# Designing a minibinder for an FHA domain-containing protein

The target is an FHA domain-containing protein from Chloroflexota.

Target sequence: MSEDNMTNQSDRPTELYDPNVHGAGARGGRRKTEVLEPKGPRIIAMLVGVEGAPGVAGHIFRLSTVAGTSIGRDYENDIVLDEPAVSGQHAKVKLDEVEKGRLQFFIQDLASENGTVVNGQKIIKHYLTENDRITLGRATLVFKIIDDTPGA

Starting binder sequence: SRREELKKVLENFFKFMAKVYGDPEEFFKYAERIAVDGLNIFRVLDGEPPVKTEEEKKKLLEENKDVIEEALKKQ

A model of the two together, with the target as the first chain:
Amino acid sequence: MSEDNMTNQSDRPTELYDPNVHGAGARGGRRKTEVLEPKGPRIIAMLVGVEGAPGVAGHIFRLSTVAGTSIGRDYENDIVLDEPAVSGQHAKVKLDEVEKGRLQFFIQDLASENGTVVNGQKIIKHYLTENDRITLGRATLVFKIIDDTPGA
Amino acid sequence: SRREELKKVLENFFKFMAKVYGDPEEFFKYAERIAVDGLNIFRVLDGEPPVKTEEEKKKLLEENKDVIEEALKKQ
């Protein structure tokens, strides 16, 4: 019970298993208590910074598979883009169950001033495909998703 | 330089993946696949399509062996 809150960043129970199972004794410093869950697909999703905001180029932003990931200029966002054309609360990315057992990320514009552009098209809500290029203000990010399921 | 840009992308991606796995033994178990994924990220950022076939992946790994090894040393 109490362990559940320690692993919120791990995208938890049935959707994501922490890949640190091997070499348990060699797992660098003291790891957080591992949440034990059934084996399932391991999905690692990220936005990779291209350009257009300080510190963005080449930076890797992990996307939550549970709570969603907010993007904006304000420091409360999960991804902070310090760029004037980015709204304080600009967009969010969430994992959605589009069919039973089928999960897909989407990005949703939060009524931003300059809009959210995906592959050159302004969107309000867009289901993401790997390598989609997303522009918020002057900042550009690329969506990457890795199916890291063992044996795949 | 383009080589230094690639090295930086690989280092950032390897750090990211190392945190995902948490366990160094598991990270290095999949290091070749992780390296291909990192190289494909750089290709896409550079405006090129990712490589898909196993033959292309092997060629890409060989062509960038030194930079990959340099980036892995930061892990």

All structures here are predicted, and every change in binding is a computer model's judgment of them rather than a measurement.

## 1. R33N

What does R33N do in the binder's second helix? The modelled interaction gets much weaker. R33 forms a salt bridge with the target's D148, and the mutant has no reliable placement on the target. Asparagine is shorter and uncharged, so it probably cannot replace that link. The starting sequence remains the working design.

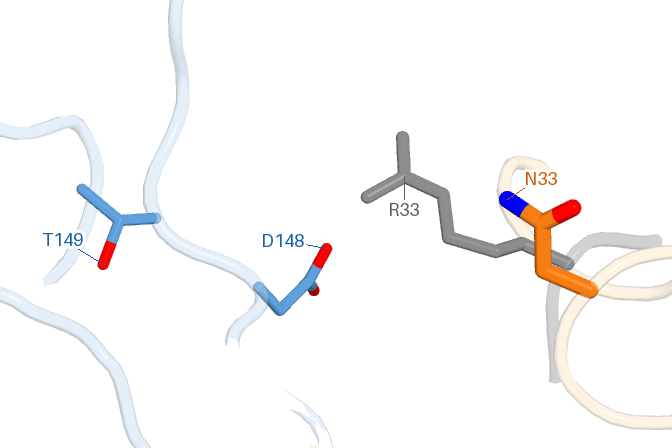
R33N beside target D148 and T149, with the old side chain gray, the new one orange and the target's residues blue. Throughout, dashed lines are the polar contacts of just the one model drawn; the description keeps to bonds found in a majority of the models.

## 2. N12R

How does N12R fare in the first helix? It is predicted to be harmful and is dropped. N12 hydrogen-bonds to the backbone of target G58. Arginine can donate such bonds too, but its longer chain may not settle in these surroundings. The mutant's position is too uncertain to tell.

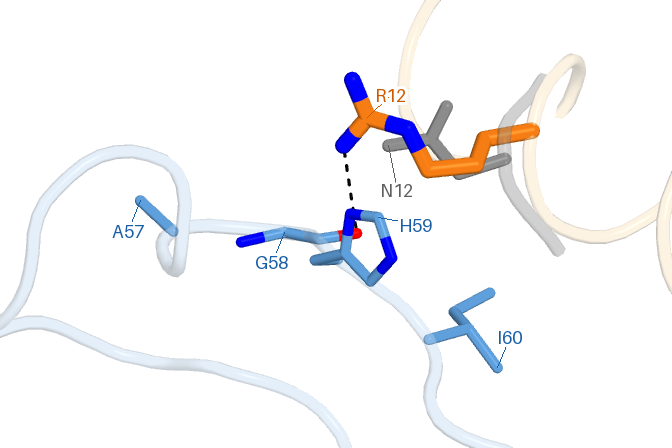
N12R near target A57, G58, H59 and I60.

## 3. P24T/E26L/L45H

What happens with P24T/E26L/L45H, all in the second helix? Predicted binding weakens, so none is kept. Binder P24 has no lasting target contact, but E26 pairs with target R42, and L45 rests against target V48, V50 and V142. Removing the charge or putting polar histidine on that hydrophobic patch could each be costly. The mutant has no dependable pose, and the effects cannot be separated.

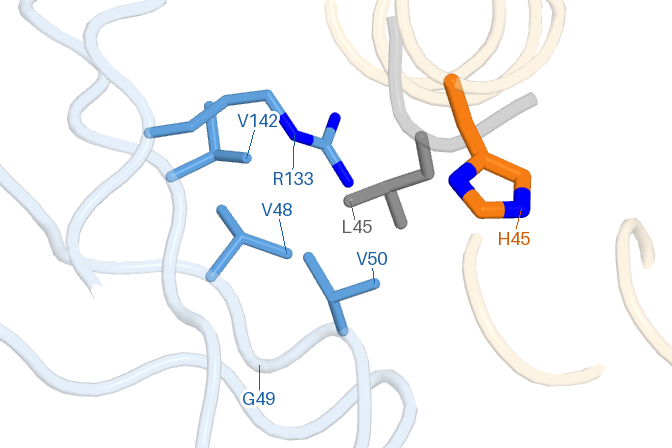
L45H, overlaid on the earlier design's pose, near target V48, V50 and V142.

## 4. N12R/F13Y/Y21F

Does N12R/F13Y/Y21F suit the first helix? The modelled interaction gets weaker, with no clear binding arrangement, and the working design stands. F13Y adds a hydroxyl to a ring that lies against target M46 and I146, while Y21F removes the hydroxyl suited to hydrogen-bonding with target D148. Both look unfavorable, but N12R already hurts this design alone, so neither can be blamed with certainty.

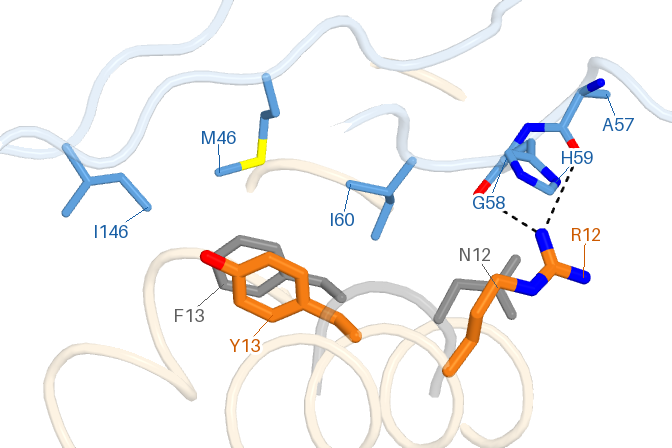
F13Y and N12R near target M46, G58, I60 and I146.

## 5. E26K/V44R

What about E26K/V44R, which adds positive charge to the second helix? The pair is predicted to be very harmful and is discarded. E26K turns a salt bridge with target R42 into a potential repulsion. V44R replaces a small side chain touching target N131 with a long, positive one near target K144. Either might explain why the model cannot place the mutant reliably.

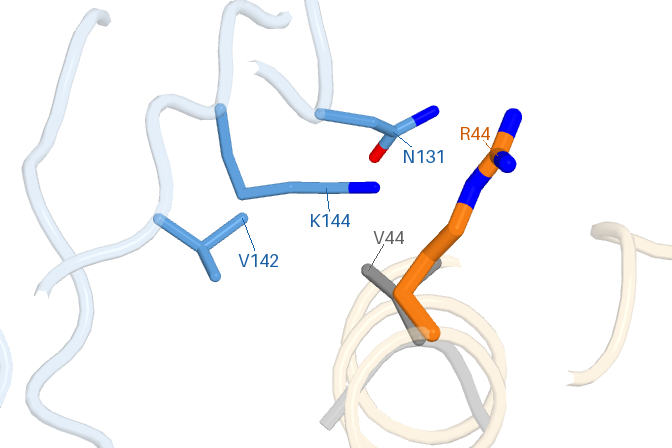
V44R, overlaid on the earlier design's pose, near target N131, V142 and K144.

## 6. V20H

How does the first helix respond to V20H? The substitution is predicted to be harmless, but brings no clear gain and is not kept. Histidine preserves valine's contact with target I44 and adds a hydrogen bond to target D148. Meanwhile the binder shifts: its V44 trades target N131 for V142, and its L45 loses V142. These gains and losses may cancel out.

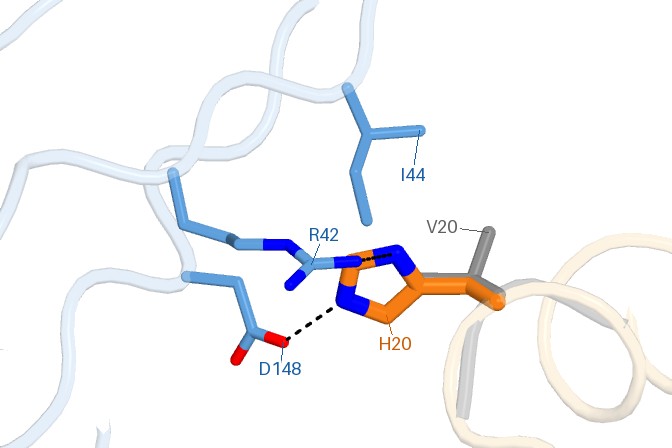
V20H near target R42, I44 and D148, with the old binder overlaid on the new pose.

## 7. V9F

What comes of V9F, early in the first helix? The modelled interaction gets stronger, and this mutant becomes the working design. Valine has no consistent contact, whereas the larger phenylalanine reaches target G58 and I60, plausibly covering more hydrophobic surface.

The binder also moves. Its Y30 meets target P150, and its R33 gains packing and a backbone hydrogen bond with target D148, while its N12 loses the bond to target G58.

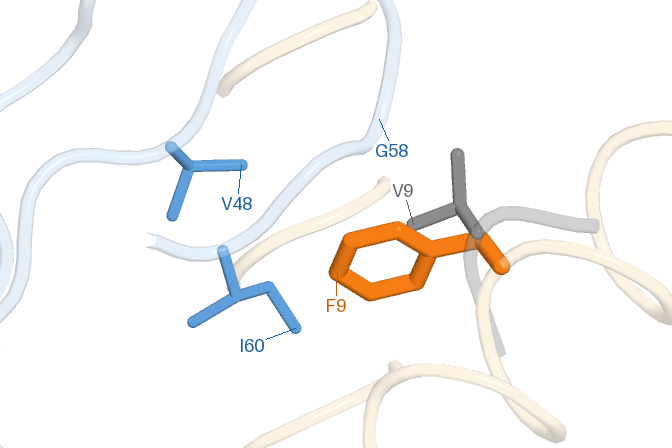
V9F near target V48, G58 and I60.

## 8. F13Y/F16R/G47V

What follows from F13Y/F16R in the first helix, together with G47V in a loop? Predicted binding falls sharply, leaving no trustworthy pose, and all are rejected. Between them, binder F13 and F16 cover target I44, M46, I60, R62 and I146. Polar groups probably suit this largely hydrophobic surface poorly, especially an arginine beside R62. Binder G47 makes no regular contact, though valine could strain its loop. No single cause is isolated.

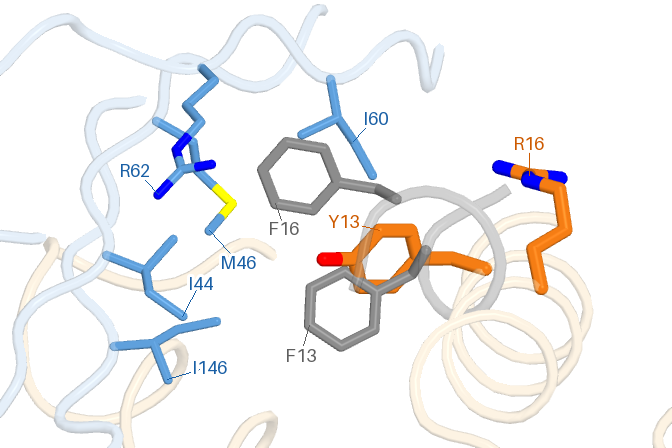
F16R and F13Y, overlaid on the earlier design's pose, near target I44, M46, I60, R62 and I146.

## 9. N12R/K19E

How does N12R/K19E fare in the first helix, with F9 now present? It is predicted to be helpful, and both substitutions join the working design. N12 only grazes target G58 and I60, but R12 lies against both and hydrogen-bonds to the G58 backbone. Neither K19 nor E19 holds a target contact.

Elsewhere, binder M17 replaces F13 against target I146, and binder V44 gains target V142. Y30's contact and R33's backbone bond are lost. Since N12R hurts the starting design, its value probably depends on F9, E19 or both, and the gain cannot be assigned to it alone.

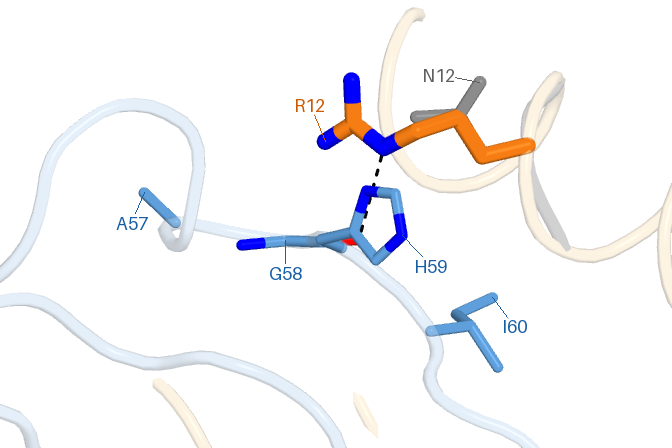
N12R near target A57, G58, H59 and I60, with the old binder overlaid on the new pose.

## 10. V44K/P50S

What is the effect of V44K in the second helix with P50S in a loop? The modelled interaction becomes far weaker, and neither is retained. Binder V44 touches target N131 and V142, and its backbone hydrogen-bonds to target R133. Binder P50 just brushes N131. Lysine may be repelled by target K144, and serine may loosen the loop, but the mutant's placement is too doubtful to distinguish these.

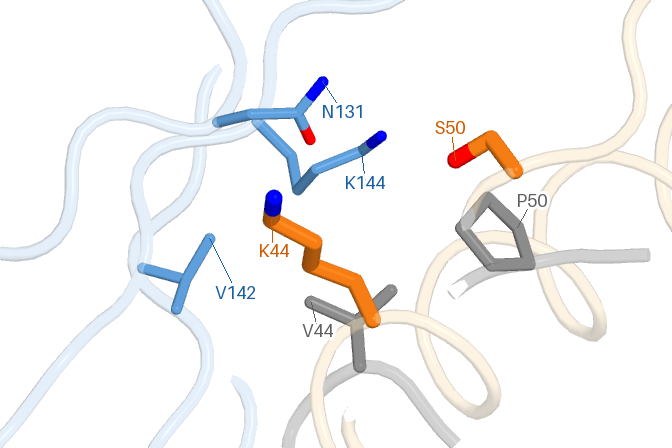
V44K and P50S near target N131, V142 and K144.

## 11. E19R

Does the charge reversal E19R matter in the first helix? It is predicted to be harmful, so E19 stays. Neither side chain keeps a target contact, and the only change is that binder Y21 gains contact with target R42. The contacts do not explain this result, though a preference for negative charge here would also fit the previous K19E result.

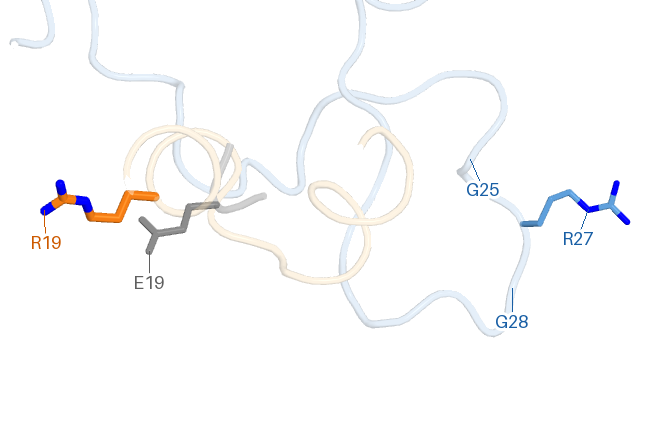
E19R near target G25, R27 and G28.

## 12. V44E

What does V44E do to the second helix? Predicted binding drops steeply, no convincing pose emerges, and the substitution is set aside. Valine's compact hydrophobic side chain fits against target N131 and V142. Glutamate could pair with target K144, but in this design that possibility apparently does not repay the lost packing.

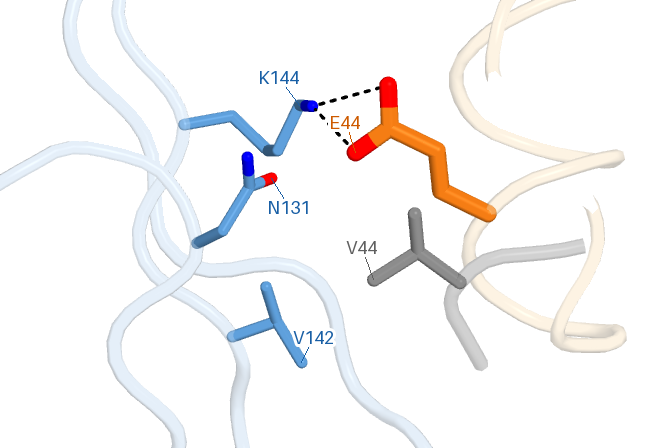
V44E near target N131, V142 and K144.

## 13. R33N

How does R33N fare in the current working design? The modelled interaction again gets much weaker, and the binder cannot be placed with confidence. R33 still forms its salt bridge with target D148, and the changes in the first helix do not seem to make that dispensable. Arginine stays.

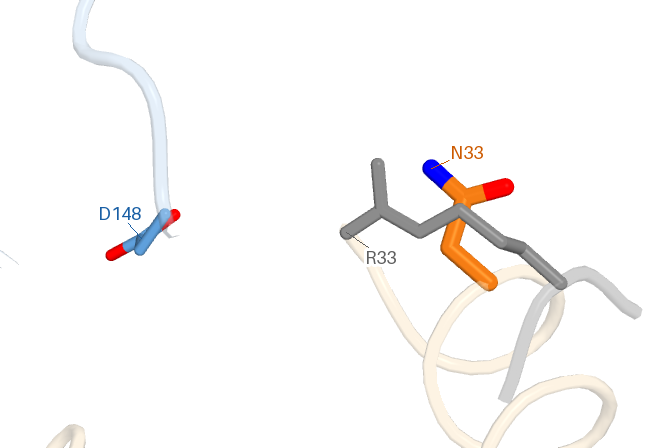
R33N beside target D148.

## 14. F16M

What happens with F16M in the first helix? It is predicted to be very harmful and is not adopted. F16 spreads across target I44, M46, I60 and R62. Methionine is also hydrophobic, but slimmer and more flexible, so it may not hold this particular arrangement in place. The mutant's own contacts remain uncertain.

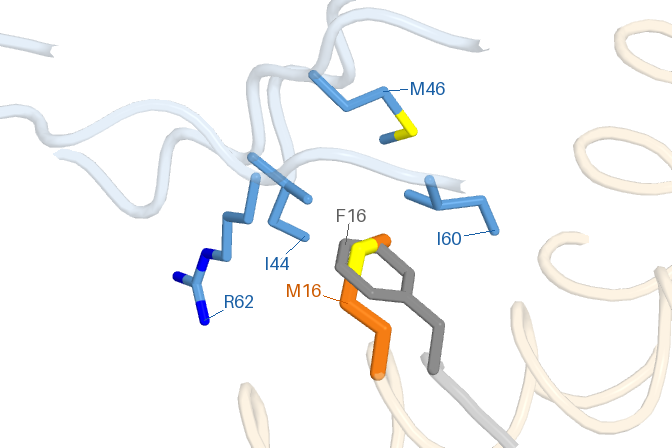
F16M near target I44, M46, I60 and R62.

## 15. P49K

What does P49K do in the loop after the second helix? Predicted binding is essentially unchanged, and the working design keeps proline. The binder shifts, but neither residue makes a sustained target contact, which probably explains the tolerance.

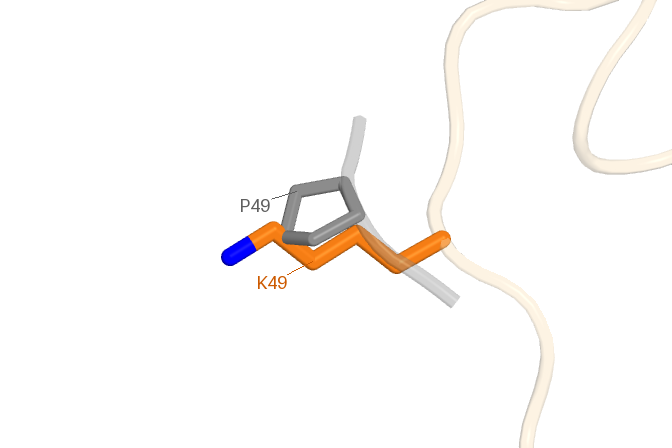
P49K, with no target residue close enough to be drawn.

## 16. F16M/D37K/V44E

What does F16M/D37K/V44E do across both helices? The modelled interaction gets much stronger, and all three are kept. Binder M16 retains target I44, M46 and R62 but gives up I60. Binder D37 touches target I146; K37 keeps that contact, reaches D148 and hydrogen-bonds to the D147 backbone. Binder E44 exchanges valine's contacts for a salt bridge with target K144, despite lying near the negative E130.

As the binder shifts, its F13 regains target I146, its Y21 meets target R42, and its I41 moves from target V48 to M46.

F16M and V44E are each predicted to be very harmful alone. Lysine beside the acidic D147 and D148 may favor a pose that accommodates them, but D37K is never tested alone, so the credit belongs to the combination.

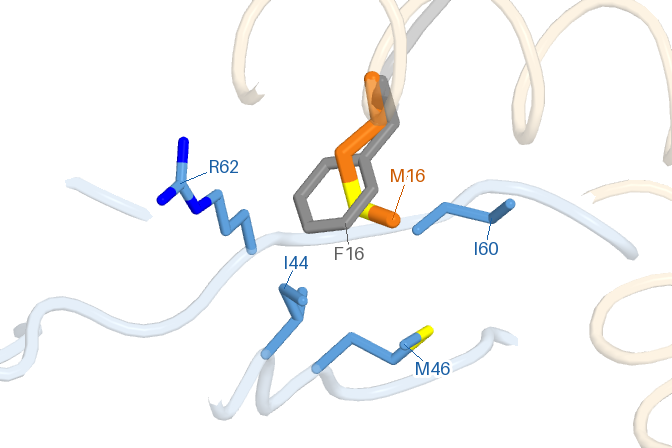
F16M near target I44, M46, I60 and R62, with the old binder overlaid on the new pose.

## What this target wants from a binder

The best design carries V9F/N12R/F16M/K19E/D37K/V44E. Its predicted binding is much stronger than the starting design's, and its interface is modelled with confidence.

Final binder sequence: SRREELKKFLERFFKMMAEVYGDPEEFFKYAERIAVKGLNIFRELDGEPPVKTEEEKKKLLEENKDVIEEALKKQ

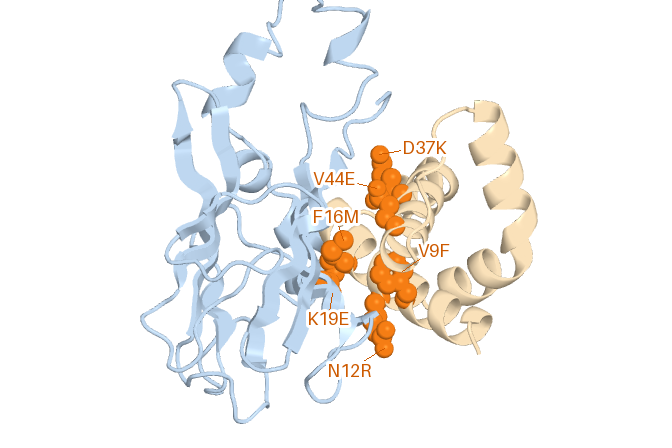
The final complex, with the target pale blue, the binder pale orange and side chains that differ from the start as orange spheres.

The predictions favor hydrophobic coverage of the target's strands. Binder F9, F13, M16, M17 and V20 together cover target I44, M46, I60 and I146, while binder I41 meets M46 and L45 meets V48 and V142. Histidine is tolerated at position 20, but mutants with more polar residues at 13, 16 or 45 fare poorly, although only tested with other substitutions.

Around this core, the predictions favor matched polar partners. Target D148 takes a salt bridge from binder R33 and a hydrogen bond from Y21, with K37 alongside bonding to the D147 backbone. Binder R12 bonds to the target's G58 backbone, and binder E44 pairs with target K144. Glutamate is preferred to arginine at binder position 19, without a steady contact to explain it.

The predictions argue against R33N and, less conclusively, against positive charge at binder position 44. They also warn against judging substitutions in isolation: R12, M16 and E44 are favored only in the company of other changes.